# Reshaping a minibinder against the flagellar protein FliT

A tyrosine lies at the heart of the binding site on FliT, a flagellar protein from Marinagarivorans. Around it, the target's helices present a long strip of leucines and valines, bordered by charged and aromatic side chains. Our 67-residue minibinder meets this surface with two helices, the second lying along the strip. Every structure and binding effect described here is computed rather than measured.

Target sequence: MPLVCSSLVDVIRTRKAMQTAFEVGDWDGVKACDERLGRMLDAAFSDDNRDNTALVAELEKVLAMYARVVTYLPEATAQRWLCATQTP

Starting binder: MSKKEIVKELKREEKEFRKEARKLRKELKKAKSKEAKKALAEAFKELVRNYRIHVRAALMLLMELKQ

Predicted starting complex, target first:
Amino acid sequence: MPLVCSSLVDVIRTRKAMQTAFEVGDWDGVKACDERLGRMLDAAFSDDNRDNTALVAELEKVLAMYARVVTYLPEATAQRWLCATQTP
Amino acid sequence: MSKKEIVKELKREEKEFRKEARKLRKELKKAKSKEAKKALAEAFKELVRNYRIHVRAALMLLMELKQ
């Protein structure tokens, strides 16, 4: 699978960078990684010889990483709002 | 639309996207032809692309909270 490796590798590296940015609360870094990931995905799917099974497996991990961002938001806002409204 | 309603909608939409992703993955494992696998991979890509819109909305709110 040598020709698929570089574009898929770029997707994997970008997803891992996004995970690191998320873990330290670097939302600007997460946004930058999202933009790069979009470009890397477009490149990977433009390859007619791509490994679709491997790409879908990676996309599932990408979706899980994105889900962490989205699901973190309700917890962050709820805690802030709950603390503000429940303060004596 | 208030920020609280946006957060609730994003959470509901996340659940729907994950359910659809599981369905597509299961169909990909059952797919026997290269053409079917290609079509399912494209559907999966489109699902992720649509979800990115919601991720960006969530990121805008997170950046406002953190300043």

Each round makes replacements in the parent sequence, meaning the best binder so far, and is judged against that parent.

## Round 1: K8R/F44Y/Y51N

With K8R/F44Y/Y51N in the binder, the predicted verdict is improved binding. On binder helix 2, Tyr44 keeps the phenylalanine's contacts with target Val56, Leu59 and Glu60, reaches Leu63, and adds a hydrogen bond to Glu60. The smaller Asn51 stays against target Leu63 and Tyr66 but gives up Ala67 and Val70. Binder position 8, on helix 1, makes no lasting contact in either form.

The hydrogen bond is a plausible source of the gain, though no replacement is tested alone. All three enter the parent sequence.

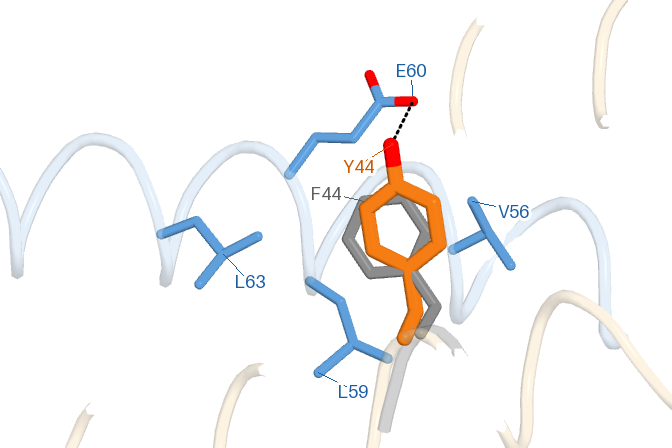
F44Y, with the old side chain in gray, the new one in orange, and target Val56, Leu59, Glu60 and Leu63 in blue. Each close-up shows one of several predicted models, with close polar atoms joined by dashes; some don't hold up in repeat predictions, and the text doesn't count them.

## Round 2: E14P/Y44F

In silico, E14P/Y44F should sharply lower affinity for the target. Binder Phe44 keeps the same neighbors but loses the hydrogen bond to target Glu60. Pro14 still meets target Ala67 and Val70, yet binder Val7 slips off target Leu73. Proline lacks the backbone hydrogen that a helix relies on, so a distorted helix 1 may add to the cost. The parent sequence stays.

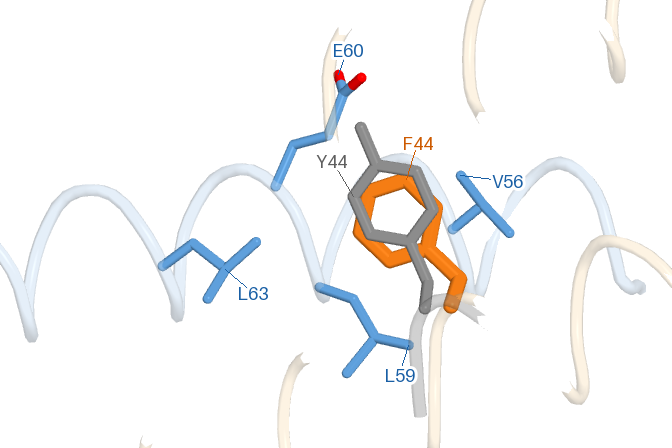
Y44F beside target Val56, Leu59, Glu60 and Leu63.

## Round 3: V7S/E14Q/R52F

If we introduce V7S/E14Q/R52F, we can expect much looser binding. In the parent, binder Arg52 lies against target Tyr66 and holds Asp34 through both a salt bridge and a hydrogen bond to its backbone. On helix 1, Val7 touches target Leu73 and Pro74, and Glu14 touches target Ala67 and Val70.

The variant cannot be placed reliably, so its contacts are unknown. Phenylalanine cannot supply arginine's polar bonds, and serine suits a nonpolar patch poorly, so either could contribute. None of the three is kept.

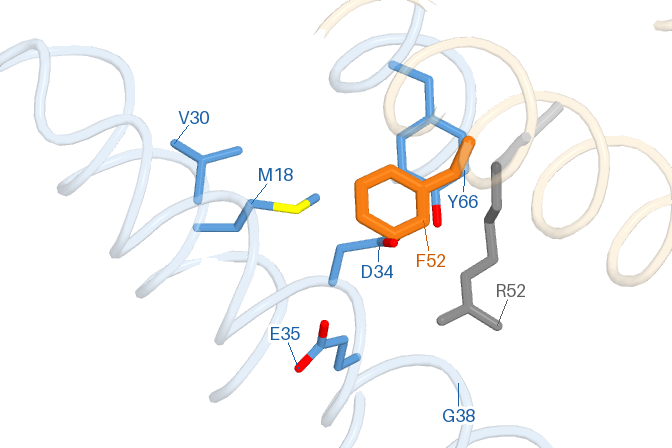
R52F, laid onto the parent's pose, near target Val30, Asp34, Glu35 and Tyr66.

## Round 4: V7F/L62K

After V7F/L62K, modelled binding of the target deteriorates greatly. Binder Leu62, late in helix 2, nestles among target Trp27, Tyr72 and Leu73. Lysine loses Tyr72 and brings a charge into these nonpolar surroundings. Binder Phe7, though larger than valine, loses target Leu73 and only grazes Pro74. Both replacements probably loosen this end of the interface, and both are dropped.

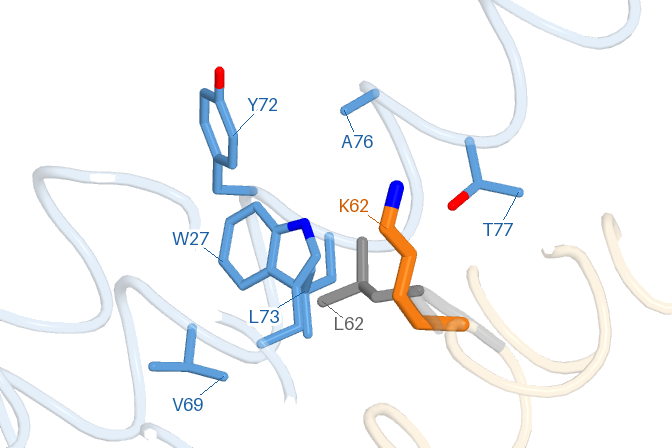
L62K among target Trp27, Val69, Tyr72 and Leu73.

## Round 5: K37E/R56K/L59R

Introducing K37E/R56K/L59R is predicted to lower binding severely. In the parent, binder Leu59 fits among target Trp27, Val30, Lys31 and Val69, binder Arg56 pairs with target Asp34, and binder Lys37 skims target Asn52 and Thr53. No dependable arrangement emerges for the variant. Arginine in a largely nonpolar pocket, next to a lysine, is the likeliest problem, although it is not isolated. We keep the parent.

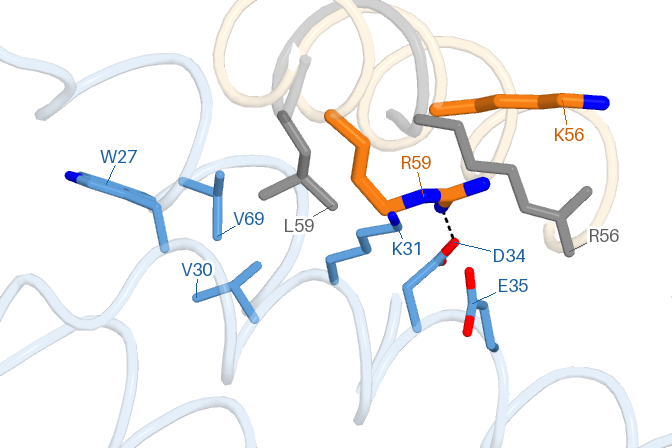
L59R and R56K with target Trp27, Val30, Lys31, Asp34 and Val69.

## Round 6: V48I/L65E

If V48I/L65E is introduced, the computed verdict for binding is essentially no change. In the middle of helix 2, Ile48 keeps valine's contacts with target Leu59, Leu63 and Tyr66 and adds Val62. Near the binder's C-terminus, Leu65 rests against target Ala76, Thr77 and Arg80, whereas glutamate only brushes the last two. A gain may offset a loss, or both may matter little. Neither is carried forward.

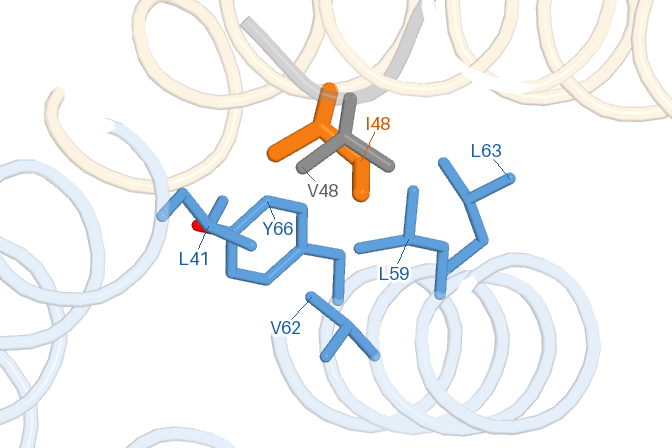
V48I facing target Leu59, Val62, Leu63 and Tyr66.

## Round 7: A41I/L59E/L61Q

For A41I/L59E/L61Q, the predicted verdict is far worse binding. The parent's small Ala41 sits close to target Phe45 and Asn52, and its Leu61 covers target Leu73. The variant's placement is uncertain, but isoleucine may crowd the first spot and glutamine may be too polar for the second. Binder position 59 also receives a charge again, now negative, which fits the idea that its pocket prefers a hydrocarbon. The parent is unchanged.

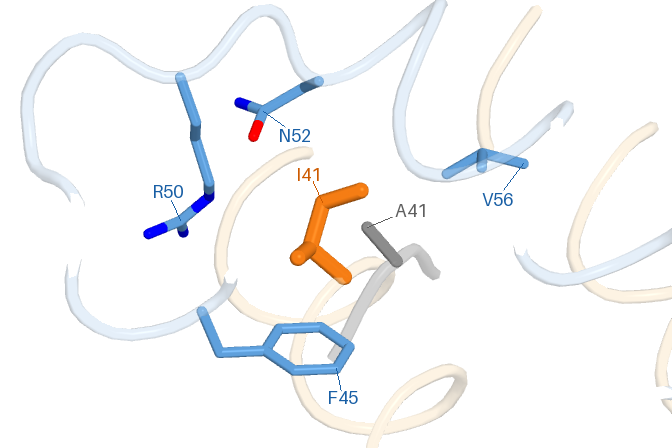
A41I near target Phe45, Arg50, Asn52 and Val56.

## Round 8: R52L/L65D

By computation, R52L/L65D should greatly reduce affinity, and the variant finds no convincing position on the target. Leucine cannot reproduce the bonds from binder Arg52 to target Asp34, while aspartate removes the nonpolar side chain beside target Ala76, Thr77 and Arg80. Since an acid at binder position 65 is tolerated in round 6, suspicion falls mainly on losing Arg52, as also happens in round 3. Both replacements are discarded.

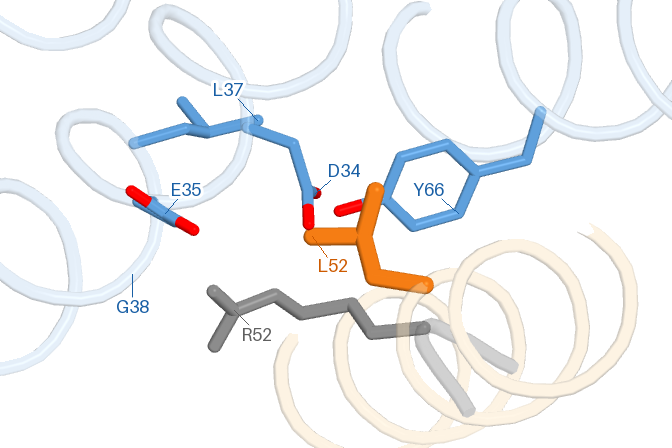
R52L, laid onto the parent's pose, beside target Asp34, Leu37, Gly38 and Tyr66.

## Round 9: A58Y

If we introduce A58Y, the prediction is much looser binding. Binder Ala58, on helix 2, tucks against target Val70, while tyrosine finds no stable partner. Binder Val48, Leu59 and Leu61 lose touch with target Tyr66, Val69 and Leu73, respectively, although binder Lys11 picks up Val70. The ring seems too large for the space and may wedge the helices apart. Alanine stays.

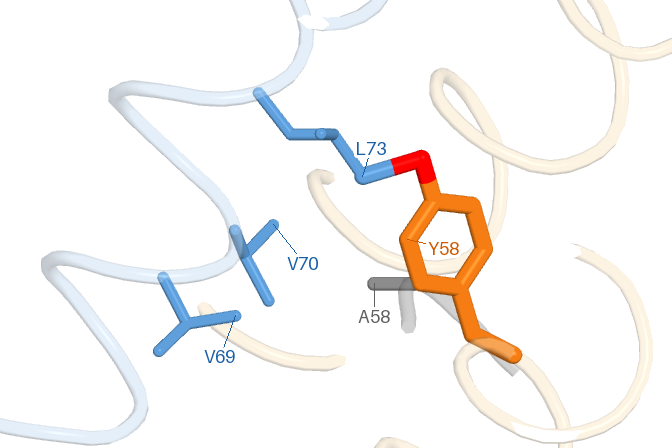
A58Y opposite target Val69, Val70 and Leu73.

## Round 10: E14I/Y44L/V48I

Predicted binding after E14I/Y44L/V48I deteriorates steeply, with no trustworthy complex to inspect. Leucine at binder position 44 cannot hydrogen bond to target Glu60, and it may cover Val56, Leu59 and Leu63 less well than a ring. V48I appears tolerable in round 6, but replacing binder Glu14, beside target Ala67 and Val70, could also hurt. The parent sequence stands.

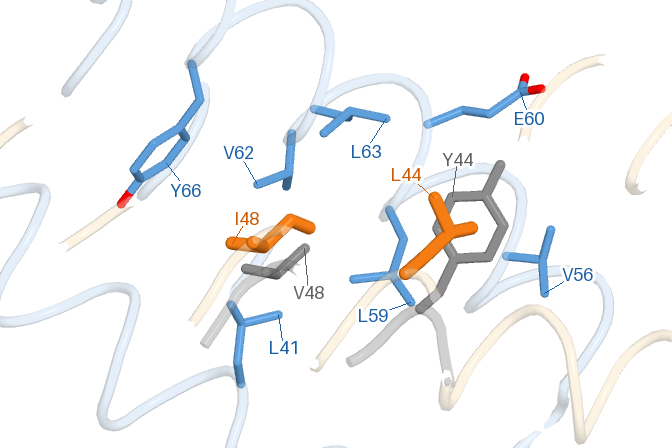
Y44L and V48I with target Val56, Leu59, Glu60, Leu63 and Tyr66.

## Round 11: L40A/Y44L/V48I

Introducing L40A/Y44L/V48I is expected to weaken binding greatly, and again the binder's position is unresolved. Binder Leu40 has no persistent target contact in the parent, though it might support the fold. Y44L/V48I recurs from round 10, pointing to the loss of Tyr44 or a poor fit between these neighbors, one helical turn apart. Nothing is retained.

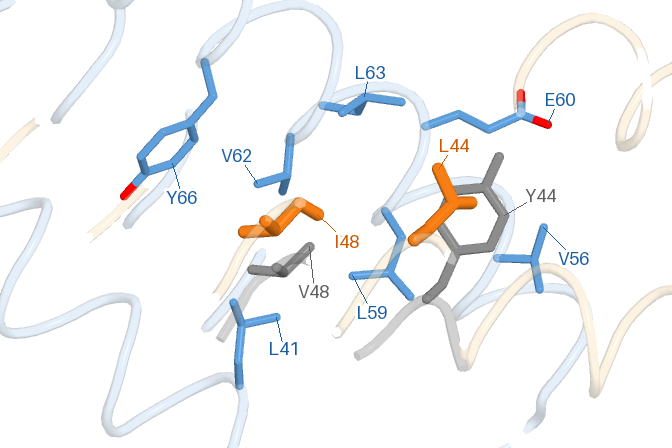
V48I and Y44L near target Leu41, Leu59, Glu60, Val62 and Leu63.

## Round 12: L10W

If L10W is introduced, the modelled verdict for binding is impairment. On helix 1, Leu10 lightly touches target Val70 and Leu73, and tryptophan settles more firmly against Leu73. These contacts do not explain the decline, a reminder that closer contact need not make a better design. Leucine remains.

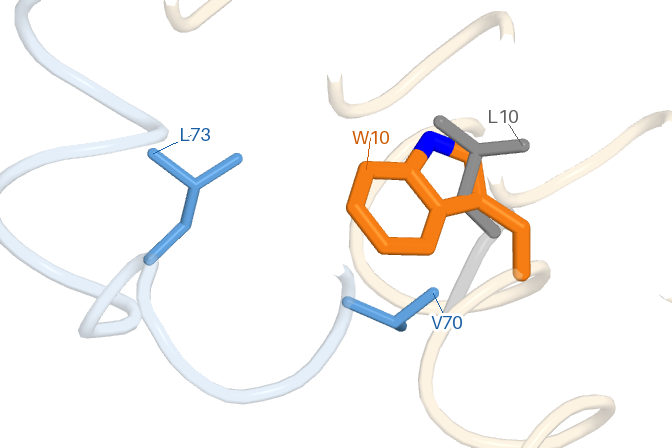
L10W beside target Val70 and Leu73.

## Round 13: L28F/K38R

With L28F/K38R, the computed verdict is improved binding. On helix 1, Phe28 keeps leucine's contact with target Val56 and extends to Thr53. Early in helix 2, Arg38 remains near the like charge of target Arg50, as lysine does, but adds a salt bridge to target Asp48. Binder Glu42 loses contact with target Phe45.

Broader packing, the new charge pair, or both may account for the gain. The two replacements join the parent sequence.

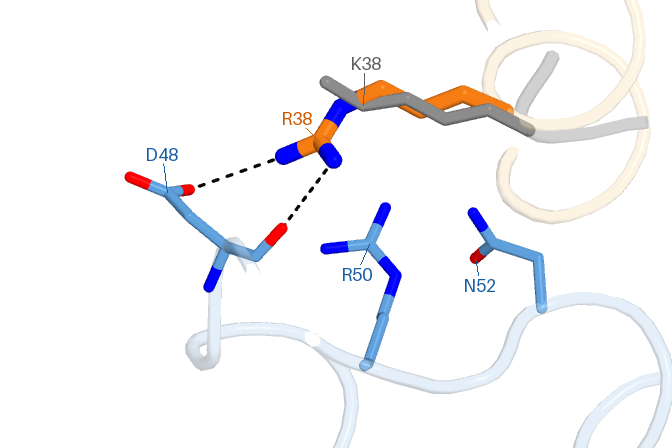
K38R with target Asp48, Arg50 and Asn52.

## Round 14: K3W

In silico, K3W should leave affinity about the same. Near the binder's N-terminus, Lys3 lies against target Trp81, whereas tryptophan merely skims target Pro74. Elsewhere, binder Phe28 gains target Asn52 and binder Leu65 loses target Arg80. These exchanges at the rim seem to matter little, and the parent keeps lysine.

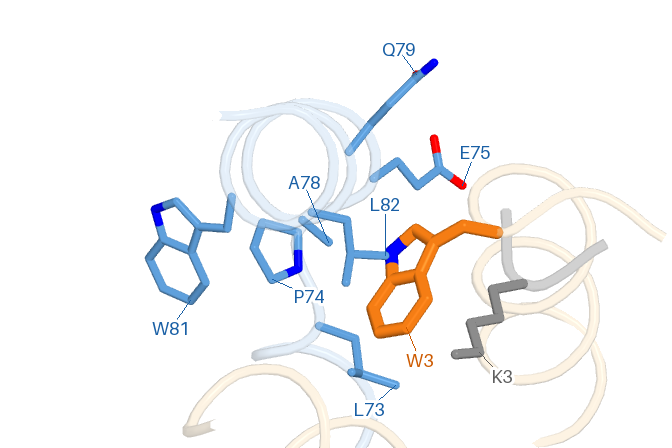
K3W near target Leu73, Pro74, Ala78 and Trp81.

## Round 15: E14D/L24I/N51L

If we introduce E14D/L24I/N51L, we can expect looser binding. The binder's shorter Asp14 keeps target Val70 but loses Ala67, and its Leu51 keeps target Tyr66 but loses Leu63. Position 24, on helix 1, makes no sustained contact either way. Binder Val55 also loses target Val69, while binder Lys66 gains target Trp27. Thinner packing at the center plausibly outweighs that gain, and the variant is set aside.

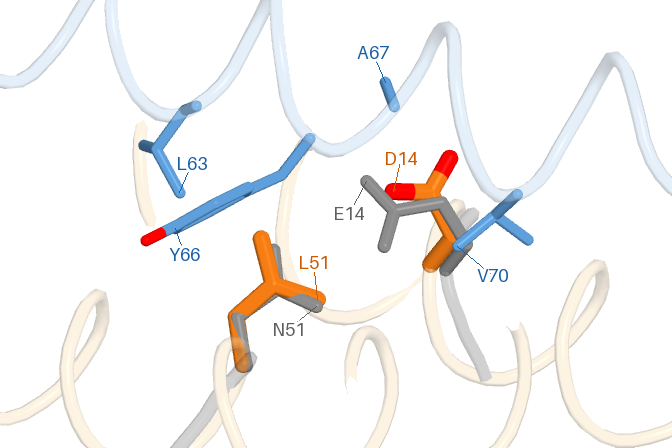
E14D and N51L facing target Leu63, Tyr66, Ala67 and Val70.

## Round 16: K45L

After K45L, predicted binding of the target improves. Binder Lys45, on helix 2, forms a salt bridge with target Asp42 and leans on target Phe45. Leucine gives up the bridge, keeps that ring contact, and reaches target Leu41 and Leu59. An exposed salt bridge competes with water, so covering this nonpolar patch is probably worth more. K45L enters the parent sequence.

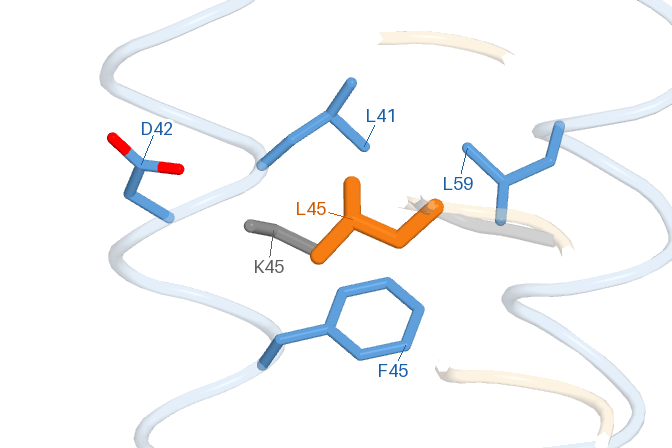
K45L among target Leu41, Asp42, Phe45 and Leu59.

## Round 17: V55I

Introducing V55I is predicted to lower binding. Binder Val55, on helix 2, touches target Tyr66 and Val69, but isoleucine keeps only Tyr66. Binder Val48, Arg52 and Ala58 also lose packing against target Tyr66, Asp34 and Val70, respectively, while binder Met63 gains target Lys31. Even one extra carbon appears to disturb this close fit, so valine stays.

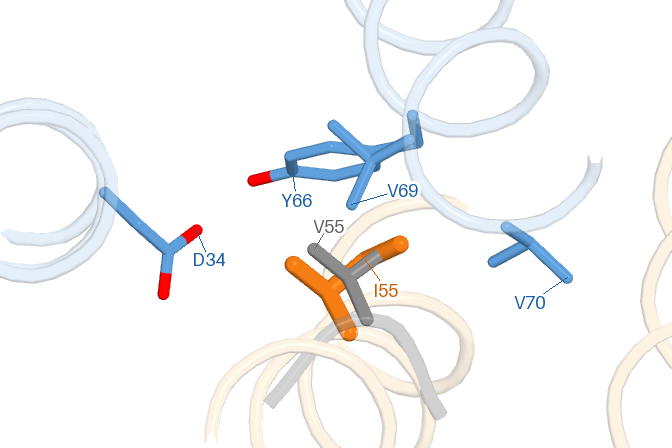
V55I with target Asp34, Tyr66, Val69 and Val70.

## Round 18: K23R/V55I/M63E

If K23R/V55I/M63E is introduced, the expected verdict for binding is impairment. Binder Ile55 again loses target Val69, as does binder Leu59, and binder Ala58 loses target Val70. Late in helix 2, Met63 touches target Trp27 and Asp28; glutamate keeps Trp27 but puts a negative charge beside the aspartate. Binder position 23 has no regular target partner in either form.

V55I alone is already unfavorable, so any added cost of repulsion is uncertain. The parent is retained.

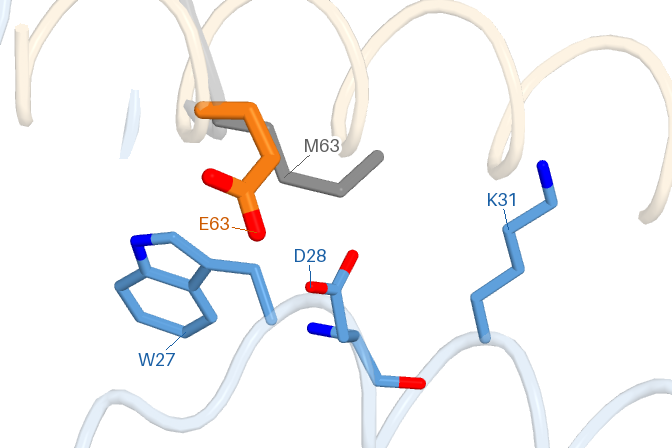
M63E beside target Trp27, Asp28 and Lys31.

## The resulting design

The best design is the one from round 16, carrying K8R/L28F/K38R/F44Y/K45L/Y51N. It is predicted to bind far better than the starting binder.

Final sequence: MSKKEIVRELKREEKEFRKEARKLRKEFKKAKSKEAKRALAEAYLELVRNNRIHVRAALMLLMELKQ

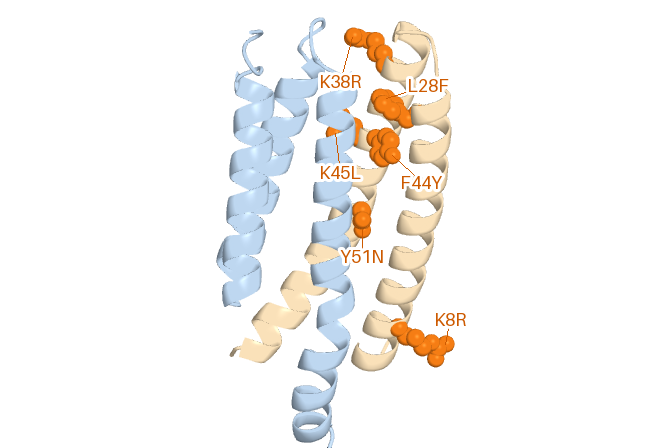
The whole final complex, with the target in pale blue, the binder in pale orange, and side chains that differ from the start as orange spheres.

## What this target wants from a binder

The predictions favor a closely fitted, mostly nonpolar face on helix 2. At its center, they prefer the small binder residues Val55 and Ala58 against target Tyr66, Val69 and Val70, while binder position 48 appears to accept valine or isoleucine. On either side they favor leucines: at binder position 45 for the patch around target Phe45, and probably at binder positions 59 and 62 around target Trp27.

Several favored polar residues have specific partners. Binder Tyr44 hydrogen bonds to target Glu60, binder Arg52 pairs with target Asp34, and binder Arg38 pairs with target Asp48. Support for these, as for binder Phe28 over target Thr53 and Val56, comes from combined replacements and is less direct.

The predictions argue against extra bulk at binder positions 10, 55 and 58. With less certainty about the individual cause, they also disfavor charges at 59 and 62, proline within helix 1, and giving up the binder's Tyr44 or Arg52.